Mutating a minibinder against the ribonuclease P protein component

The target, the ribonuclease P protein component from Moraxellaceae: MITDSNTSHPHTSHTYPKAHRLLTAKQFKRVFDMVQFKAHTTHLLAFVVCNDQEQARLGLAITKKKVPTAVARNRLKRRIRENFRLYHNLPAVDMVVIVKQSPNHVADVQLTAEIQLLLQKISKRSCLNVR

The starting binder, with 63 residues and two helices: GNPMSEEEEEEVLRALKELMTLEIRLNEYRAMYRKGKASKEQVEDLERMVREAGRDFSNKLRQ

In silico complex, binder last:
Amino acid sequence: MITDSNTSHPHTSHTYPKAHRLLTAKQFKRVFDMVQFKAHTTHLLAFVVCNDQEQARLGLAITKKKVPTAVARNRLKRRIRENFRLYHNLPAVDMVVIVKQSPNHVADVQLTAEIQLLLQKISKRSCLNVR
Amino acid sequence: GNPMSEEEEEEVLRALKELMTLEIRLNEYRAMYRKGKASKEQVEDLERMVREAGRDFSNKLRQ
């Protein structure tokens, strides 16, 4: 039911390791069990915990209730993943991003700005184990 | 829309924890089934429980 962020990536097993993605139920459960802070924007909610890895990792939870079509869900996943990948200076955190309100009628430019704002809020946190 | 309350956040978090717990258990039972140590019915029951927990999580989110 909850999907990780990985299935829409191109074939990148040698170039884009899975180190940037939350993939397993155990990884997601750790975030939910140990959450250190939450970040909100108008339509998005992130649960965040510092990790012991070299980089940030992203997981997504987008429901049919909030985003009814598979095409729209996949487009939203790609936008969040792209902005996550390109954002500089994220601390070493695991984050799970949830759509808490339907982004109906939100222009693409506004949605991108919202994702960037979410990442900015997360980037202001520091983790003792950031490397 | 109305901002999500701390109580609503906690309900969402609780639903997500339960869903992940069931997903982990399902993975364990699928492995046991492949080894002949669990029945197909046990796996199917867990699959149903995961679907129900997924719907419960979805229902905790505001409309």

The target site includes a helical stretch bearing Ala25, Phe28, Lys29 and Phe32, strands bearing Lys38, His40, Phe47 and Ile98, and loops bearing Ile2, Val35, Thr63, Lys65, Lys66 and Lys100. All structures and binding effects here are inferred by computation, not observed. Each step mutates one binder residue in the running best, which is replaced only when a mutation is said to be kept.

1. Problem: Gly1, at the binder's tip, only grazes target Gln101. What does Gly1→His do? Solution: Predicted binding is essentially unchanged. Histidine finds no lasting contact, so it probably adds nothing to the interface.

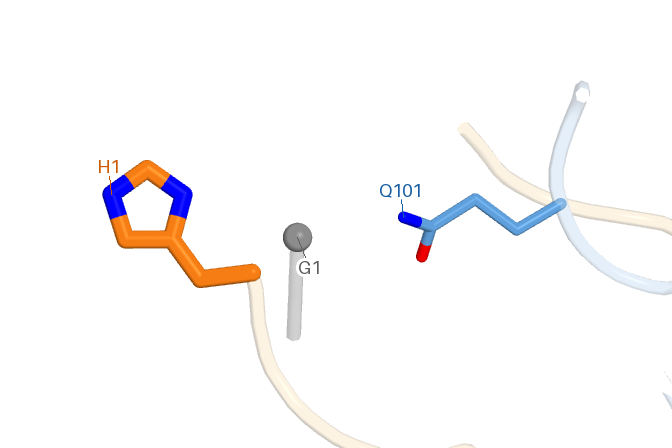
Gly1→His beside target Gln101, with the old residue gray, the new one orange and target residues blue. These views use one predicted model apiece and draw its polar contacts as dashes; some don't hold up in repeat predictions, and the text doesn't count them.

2. Problem: Leu16, in helix 1, rests against target Ile2, Phe32 and Phe47. How does Leu16→Arg fare? Solution: It ranks far worse. No reliable binding arrangement emerges, probably because burying a charge among these hydrophobic residues is costly.

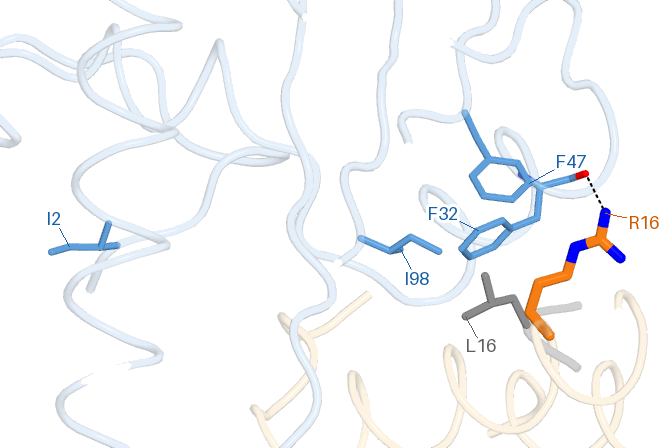
Leu16→Arg with target Ile2, Phe32, Phe47 and Ile98.

3. Problem: Leu13, in helix 1, nestles among target Phe32, Val35 and Phe47. What follows from Leu13→Phe? Solution: Predicted affinity decreases sharply. The binder cannot be placed with confidence, suggesting that the rigid ring is a poor fit for leucine's space.

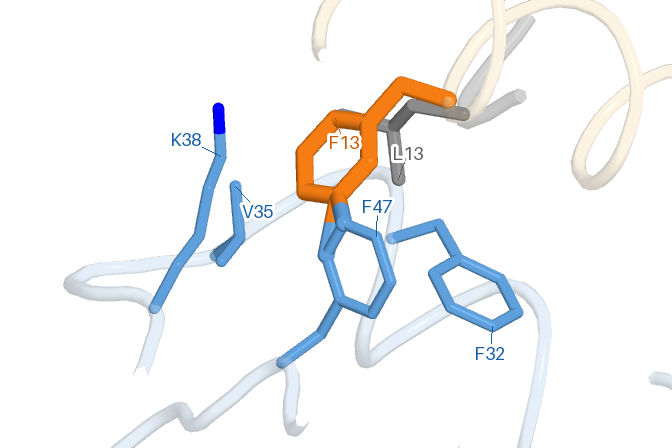
Leu13→Phe with target Phe32, Val35 and Phe47.

4. Problem: Thr21, in helix 1, brushes target Lys29. What is the effect of Thr21→Ile? Solution: The variant comes out far behind in the prediction. Its position on the target becomes uncertain, which threonine's marginal contact does not explain.

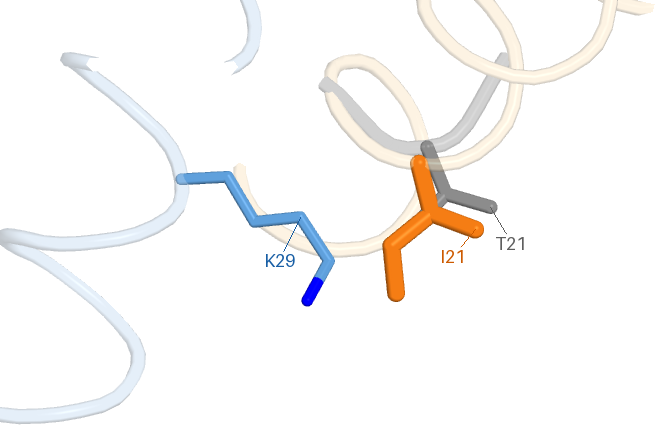
Thr21→Ile beside target Lys29.

5. Problem: Gln63, the binder's last residue, skims target Lys65 and Lys66. How does Gln63→Leu compare? Solution: It is predicted to bind worse. Leucine only grazes target Lys66 and Gln101, and such faint contacts offer no clear cause.

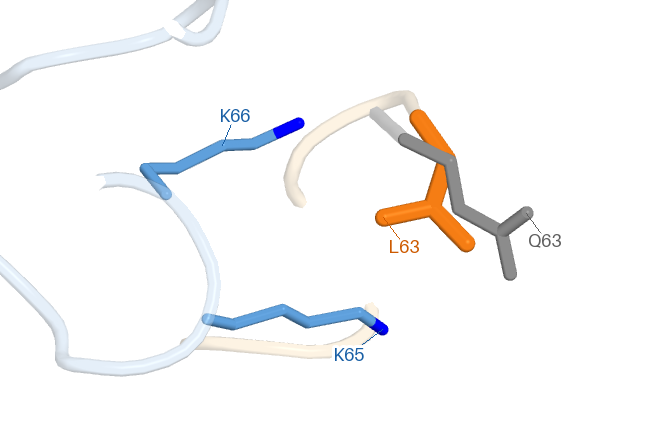
Gln63→Leu near target Lys65 and Lys66.

6. Problem: Lys17, in helix 1, lies against target Phe32. What happens with Lys17→Gly? Solution: Predicted binding is greatly reduced, and no dependable complex emerges. Glycine removes the chain covering the ring and tends to destabilize helices, and either effect could contribute.

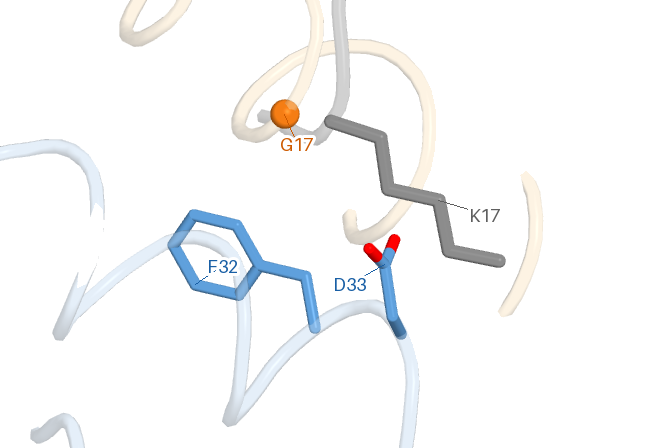
Lys17→Gly with target Phe32 and Asp33.

7. Problem: Leu19, in helix 1, leans on target Ile2. Where does Leu19→Phe rank? Solution: It ranks worse. Phenylalanine holds no steady contact, although binder Glu23 now meets target Ala25. The ring seems unable to reproduce leucine's fit against the isoleucine.

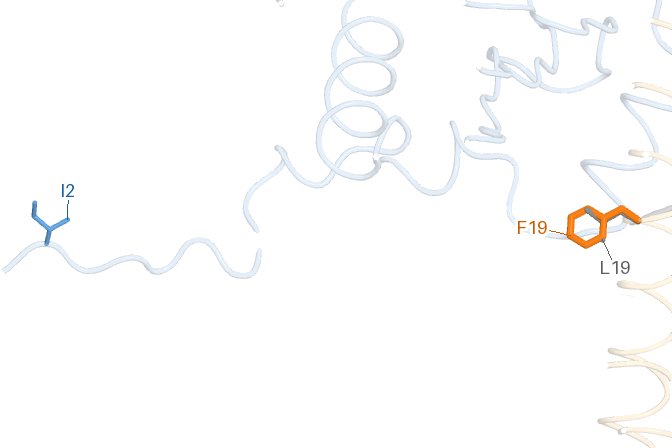
Leu19→Phe beside target Ile2.

8. Problem: Ile24, in helix 1, sits against target Ala25, Lys26 and Lys29. What does Ile24→Met do? Solution: Predicted affinity decreases steeply, with no trustworthy placement. A compact, branched side chain may suit this part of the target helix better than a long, flexible one.

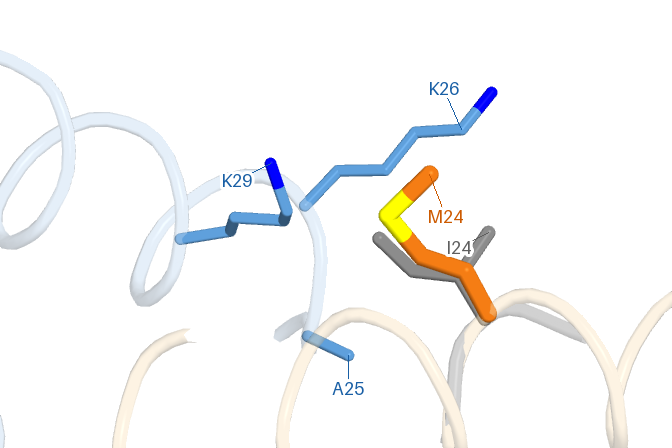
Ile24→Met, overlaid on the earlier design's pose, with target Ala25, Lys26 and Lys29.

9. Problem: Leu13 contacts target Phe32, Val35 and Phe47. How does Leu13→Met fare? Solution: It is predicted to bind much worse. The binding arrangement is unresolved, as with phenylalanine, suggesting that this position depends on shape as well as hydrophobicity.

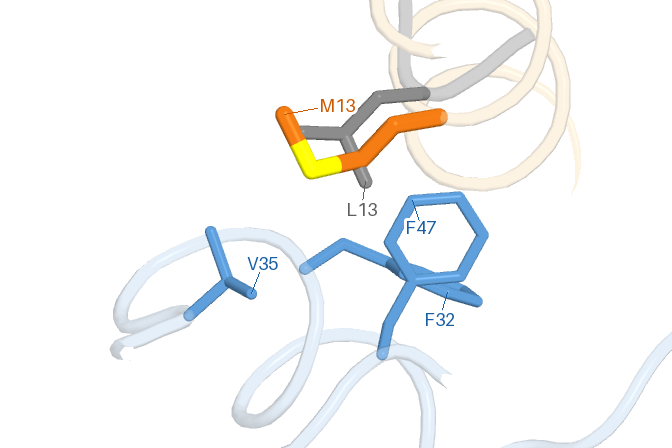
Leu13→Met among target Phe32, Val35 and Phe47.

10. Problem: Ser58, in helix 2, scarcely reaches target Thr63 and Lys65. What comes of Ser58→Asp? Solution: It ranks far worse. Aspartate contacts both residues and hydrogen-bonds to the threonine, while binder Glu9 and Leu16 gain packing against target Lys38 and Ile98, respectively. However, binder Met20 loses target Ala25 and Lys29, binder Ile24 loses target Lys26, and binder Lys17 nears the like charge of target Lys29. Engaging the short aspartate may pull helix 1 out of its seat.

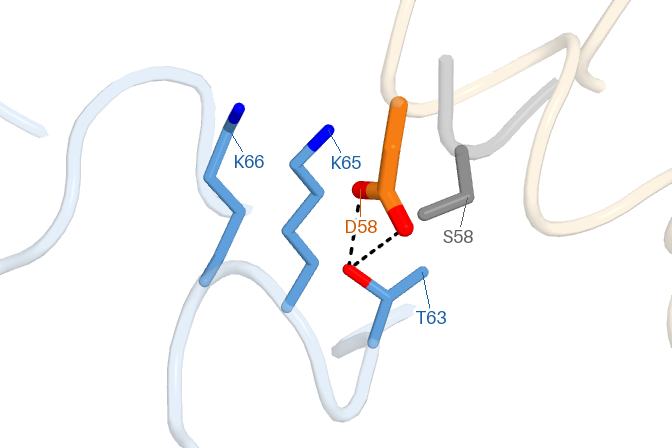
Ser58→Asp with target Thr63, Lys65 and Lys66.

11. Problem: Leu13→Ile moves the branch point of the side chain touching target Phe32, Val35 and Phe47. What is the result? Solution: Predicted binding is reduced. Isoleucine retains both phenylalanines but loses the valine. Binder Glu9 gains packing against target Lys38, and binder Leu61 trades target Lys66 for Lys100. Binder Arg62 loses its backbone hydrogen bond to target Lys66 and approaches the positive target Lys65. Leucine's particular shape appears to help seat the whole binder.

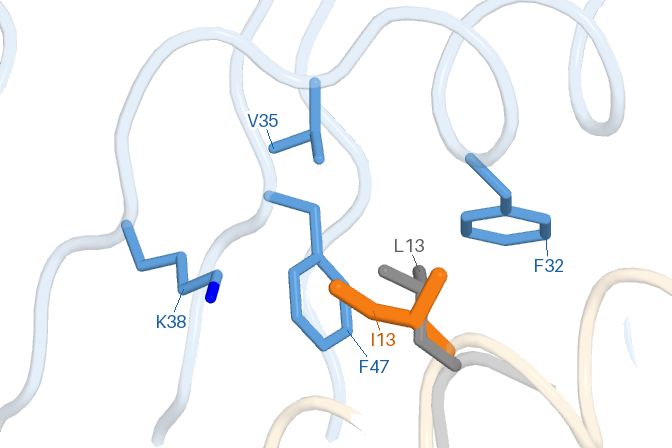
Leu13→Ile with target Phe32, Val35, Lys38 and Phe47.

12. Problem: Leu61, in the binder's tail, rests on target Lys66 and Ile98. How does Leu61→Phe compare? Solution: It comes out far behind in the prediction. No convincing complex results, perhaps because the ring is too bulky to fit between the target's loop and strand.

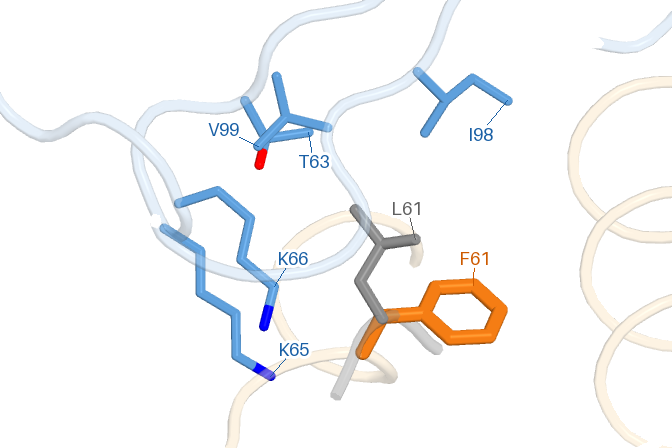
Leu61→Phe, overlaid on the earlier design's pose, with target Thr63, Lys66 and Ile98.

13. Problem: Ser58 lies at the fringe of target Thr63 and Lys65. What does Ser58→Glu do? Solution: Predicted binding is improved, and the mutation is kept. Glutamate packs against both residues without the helix 1 losses seen with aspartate. Its extra methylene may bring a negative charge toward the lysine-rich loop without displacing the binder, although no salt bridge is evident.

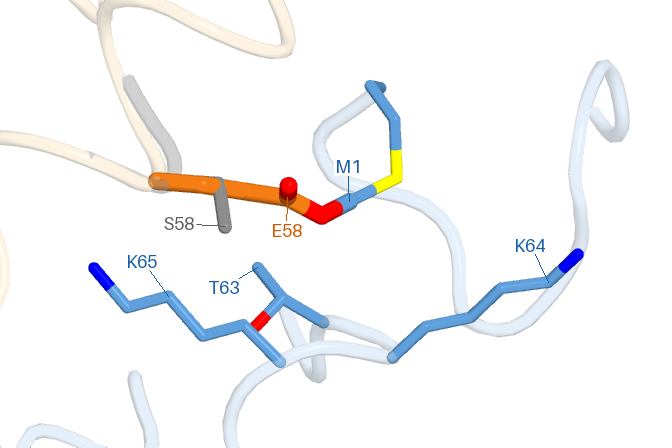
Ser58→Glu with target Thr63, Lys64 and Lys65.

14. Problem: Lys17 covers part of target Phe32. What follows from Lys17→Tyr? Solution: Predicted affinity decreases greatly. Tyrosine touches target Lys29 and Phe32, and binder Glu9 gains packing against target Lys38. But binder Leu16 exchanges target Phe47 for Ala61, and binder Met20 loses target Lys29. The ring may disturb its neighbours' packing, so lysine's slender chain seems preferable to both bulk and no side chain.

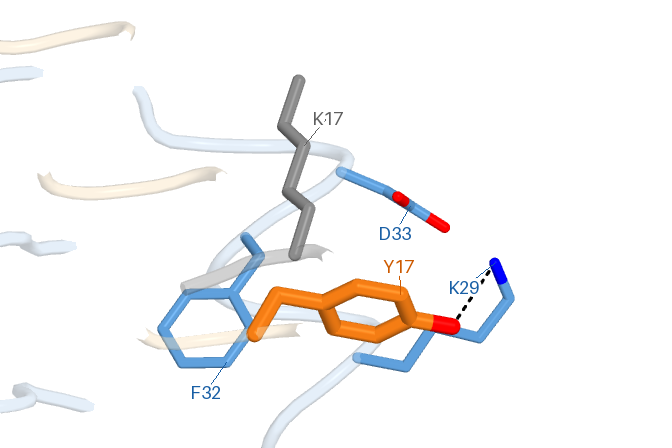
Lys17→Tyr with target Lys29, Phe32 and Asp33.

15. Problem: Arg62, in the tail, makes a backbone hydrogen bond to target Lys66. Where does Arg62→Pro rank? Solution: It comes out ahead in the prediction and is kept alongside Glu58. Proline preserves the hydrogen bond and adds packing against target Lys100. Stiffening the tail and removing a positive charge near the target's lysines may both help.

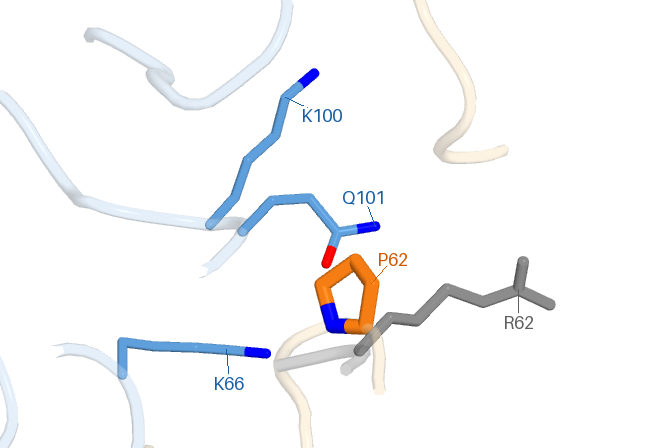
Arg62→Pro with target Lys66, Lys100 and Gln101.

16. Problem: In the running best, Leu16 presses on target Phe32 and Phe47. What happens with Leu16→Glu? Solution: The variant is predicted to bind far worse. As with arginine, its placement is unreliable, suggesting that this aromatic patch disfavors charge of either sign.

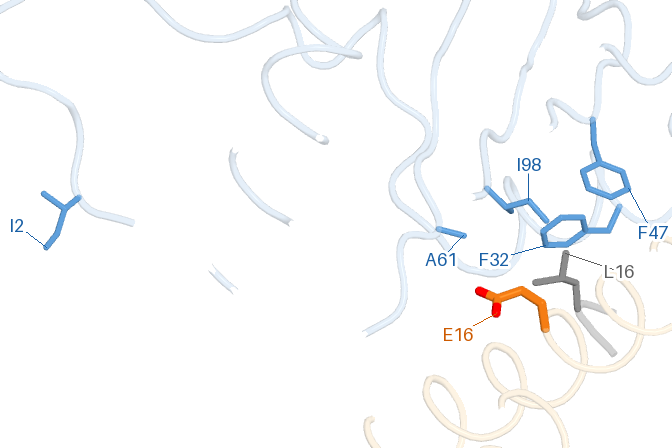
Leu16→Glu with target Phe32, Phe47 and Ile98.

17. Problem: Gly54, in helix 2, has no persistent target contact. What is the effect of Gly54→Trp? Solution: It ranks about level with the running best. Tryptophan reaches target Ile2 and Thr63, and binder Phe57 gains target Ala61 and Ile98. There is apparently room for the ring, but the contacts do not explain why the added packing brings no advantage.

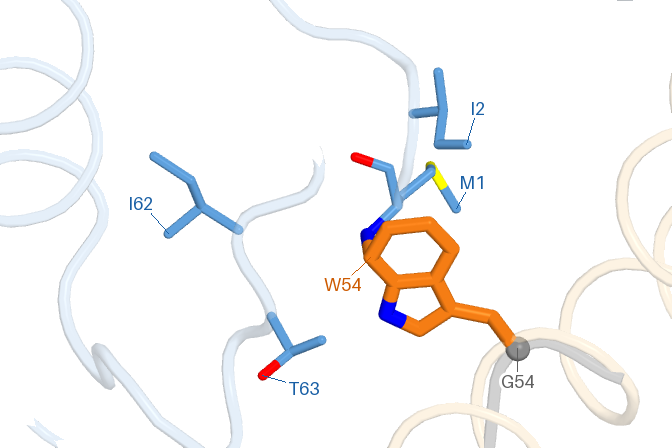
Gly54→Trp with target Ile2, Ile62 and Thr63.

18. Problem: Gln63 now lightly touches target Lys66 and Gln101. How does Gln63→Ile fare? Solution: Predicted binding is about the same. Isoleucine brushes the same pair, and binder Met4 gains target Leu45. This terminal position probably offers a hydrophobic side chain little to grip.

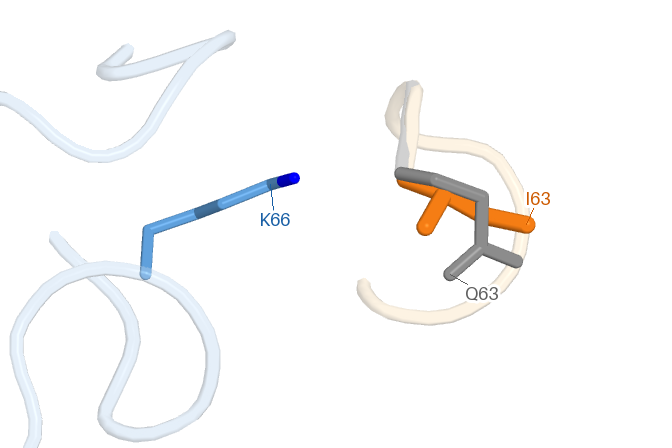
Gln63→Ile beside target Lys66.

19. Problem: Asn59, in helix 2, hydrogen-bonds to target Lys65. What does Asn59→Phe do? Solution: It ranks far worse. The binder shifts, and phenylalanine settles against target Phe28 and Ala61. New contacts form, including a salt bridge from binder Glu8 to target Lys66, but binder Met4 and Glu9 lose their packing against target His40, and binder Val12 leaves target Phe47. The ring may draw the binder toward a hydrophobic spot at the expense of the original fit.

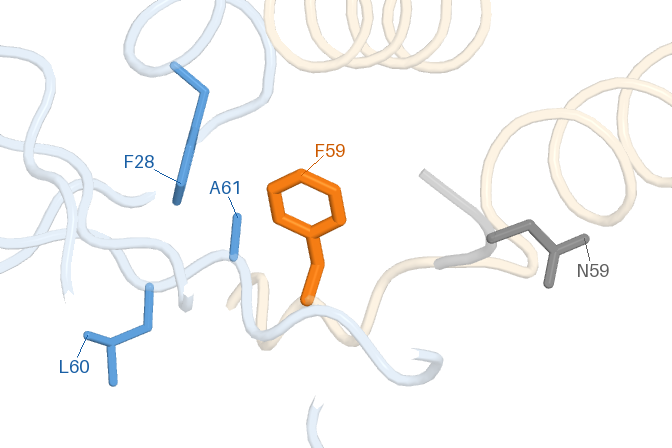
Asn59→Phe, with the earlier binder overlaid on the variant's pose, near target Phe28, Leu60 and Ala61.

The overall best carries Ser58→Glu and Arg62→Pro, and is predicted to bind far better than the start, with a confidently modelled interface: GNPMSEEEEEEVLRALKELMTLEIRLNEYRAMYRKGKASKEQVEDLERMVREAGRDFENKLPQ

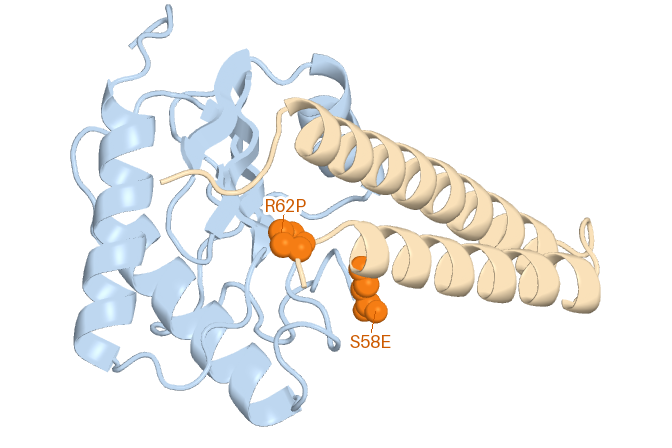
The final complex, with the target pale blue, the binder pale orange and the side chains of Glu58 and Pro62 as orange spheres.

The predictions favor a binder whose first helix lays closely fitting aliphatic side chains over the target's aromatic patch. Binder Leu13 and Leu16 cover target Phe32 and Phe47, supported by binder Val12, while binder Lys17, Met20 and Ile24 lie along the target helix. Binder Glu9 and Glu10 form salt bridges with target Lys38, although no step tests them.

At the target's lysine-rich loops, the predictions favor glutamate at binder position 58, a hydrogen-bonding asparagine at 59, leucine at 61 and proline at 62. They disfavor charge at binder position 16, glycine at 17, the shorter aspartate at 58, and the aromatic rings tried at 13, 17, 19, 59 and 61. Even mild exchanges at 13, 21 and 24 reduce predicted binding, and a hydrophobic residue at 63 brings no predicted gain.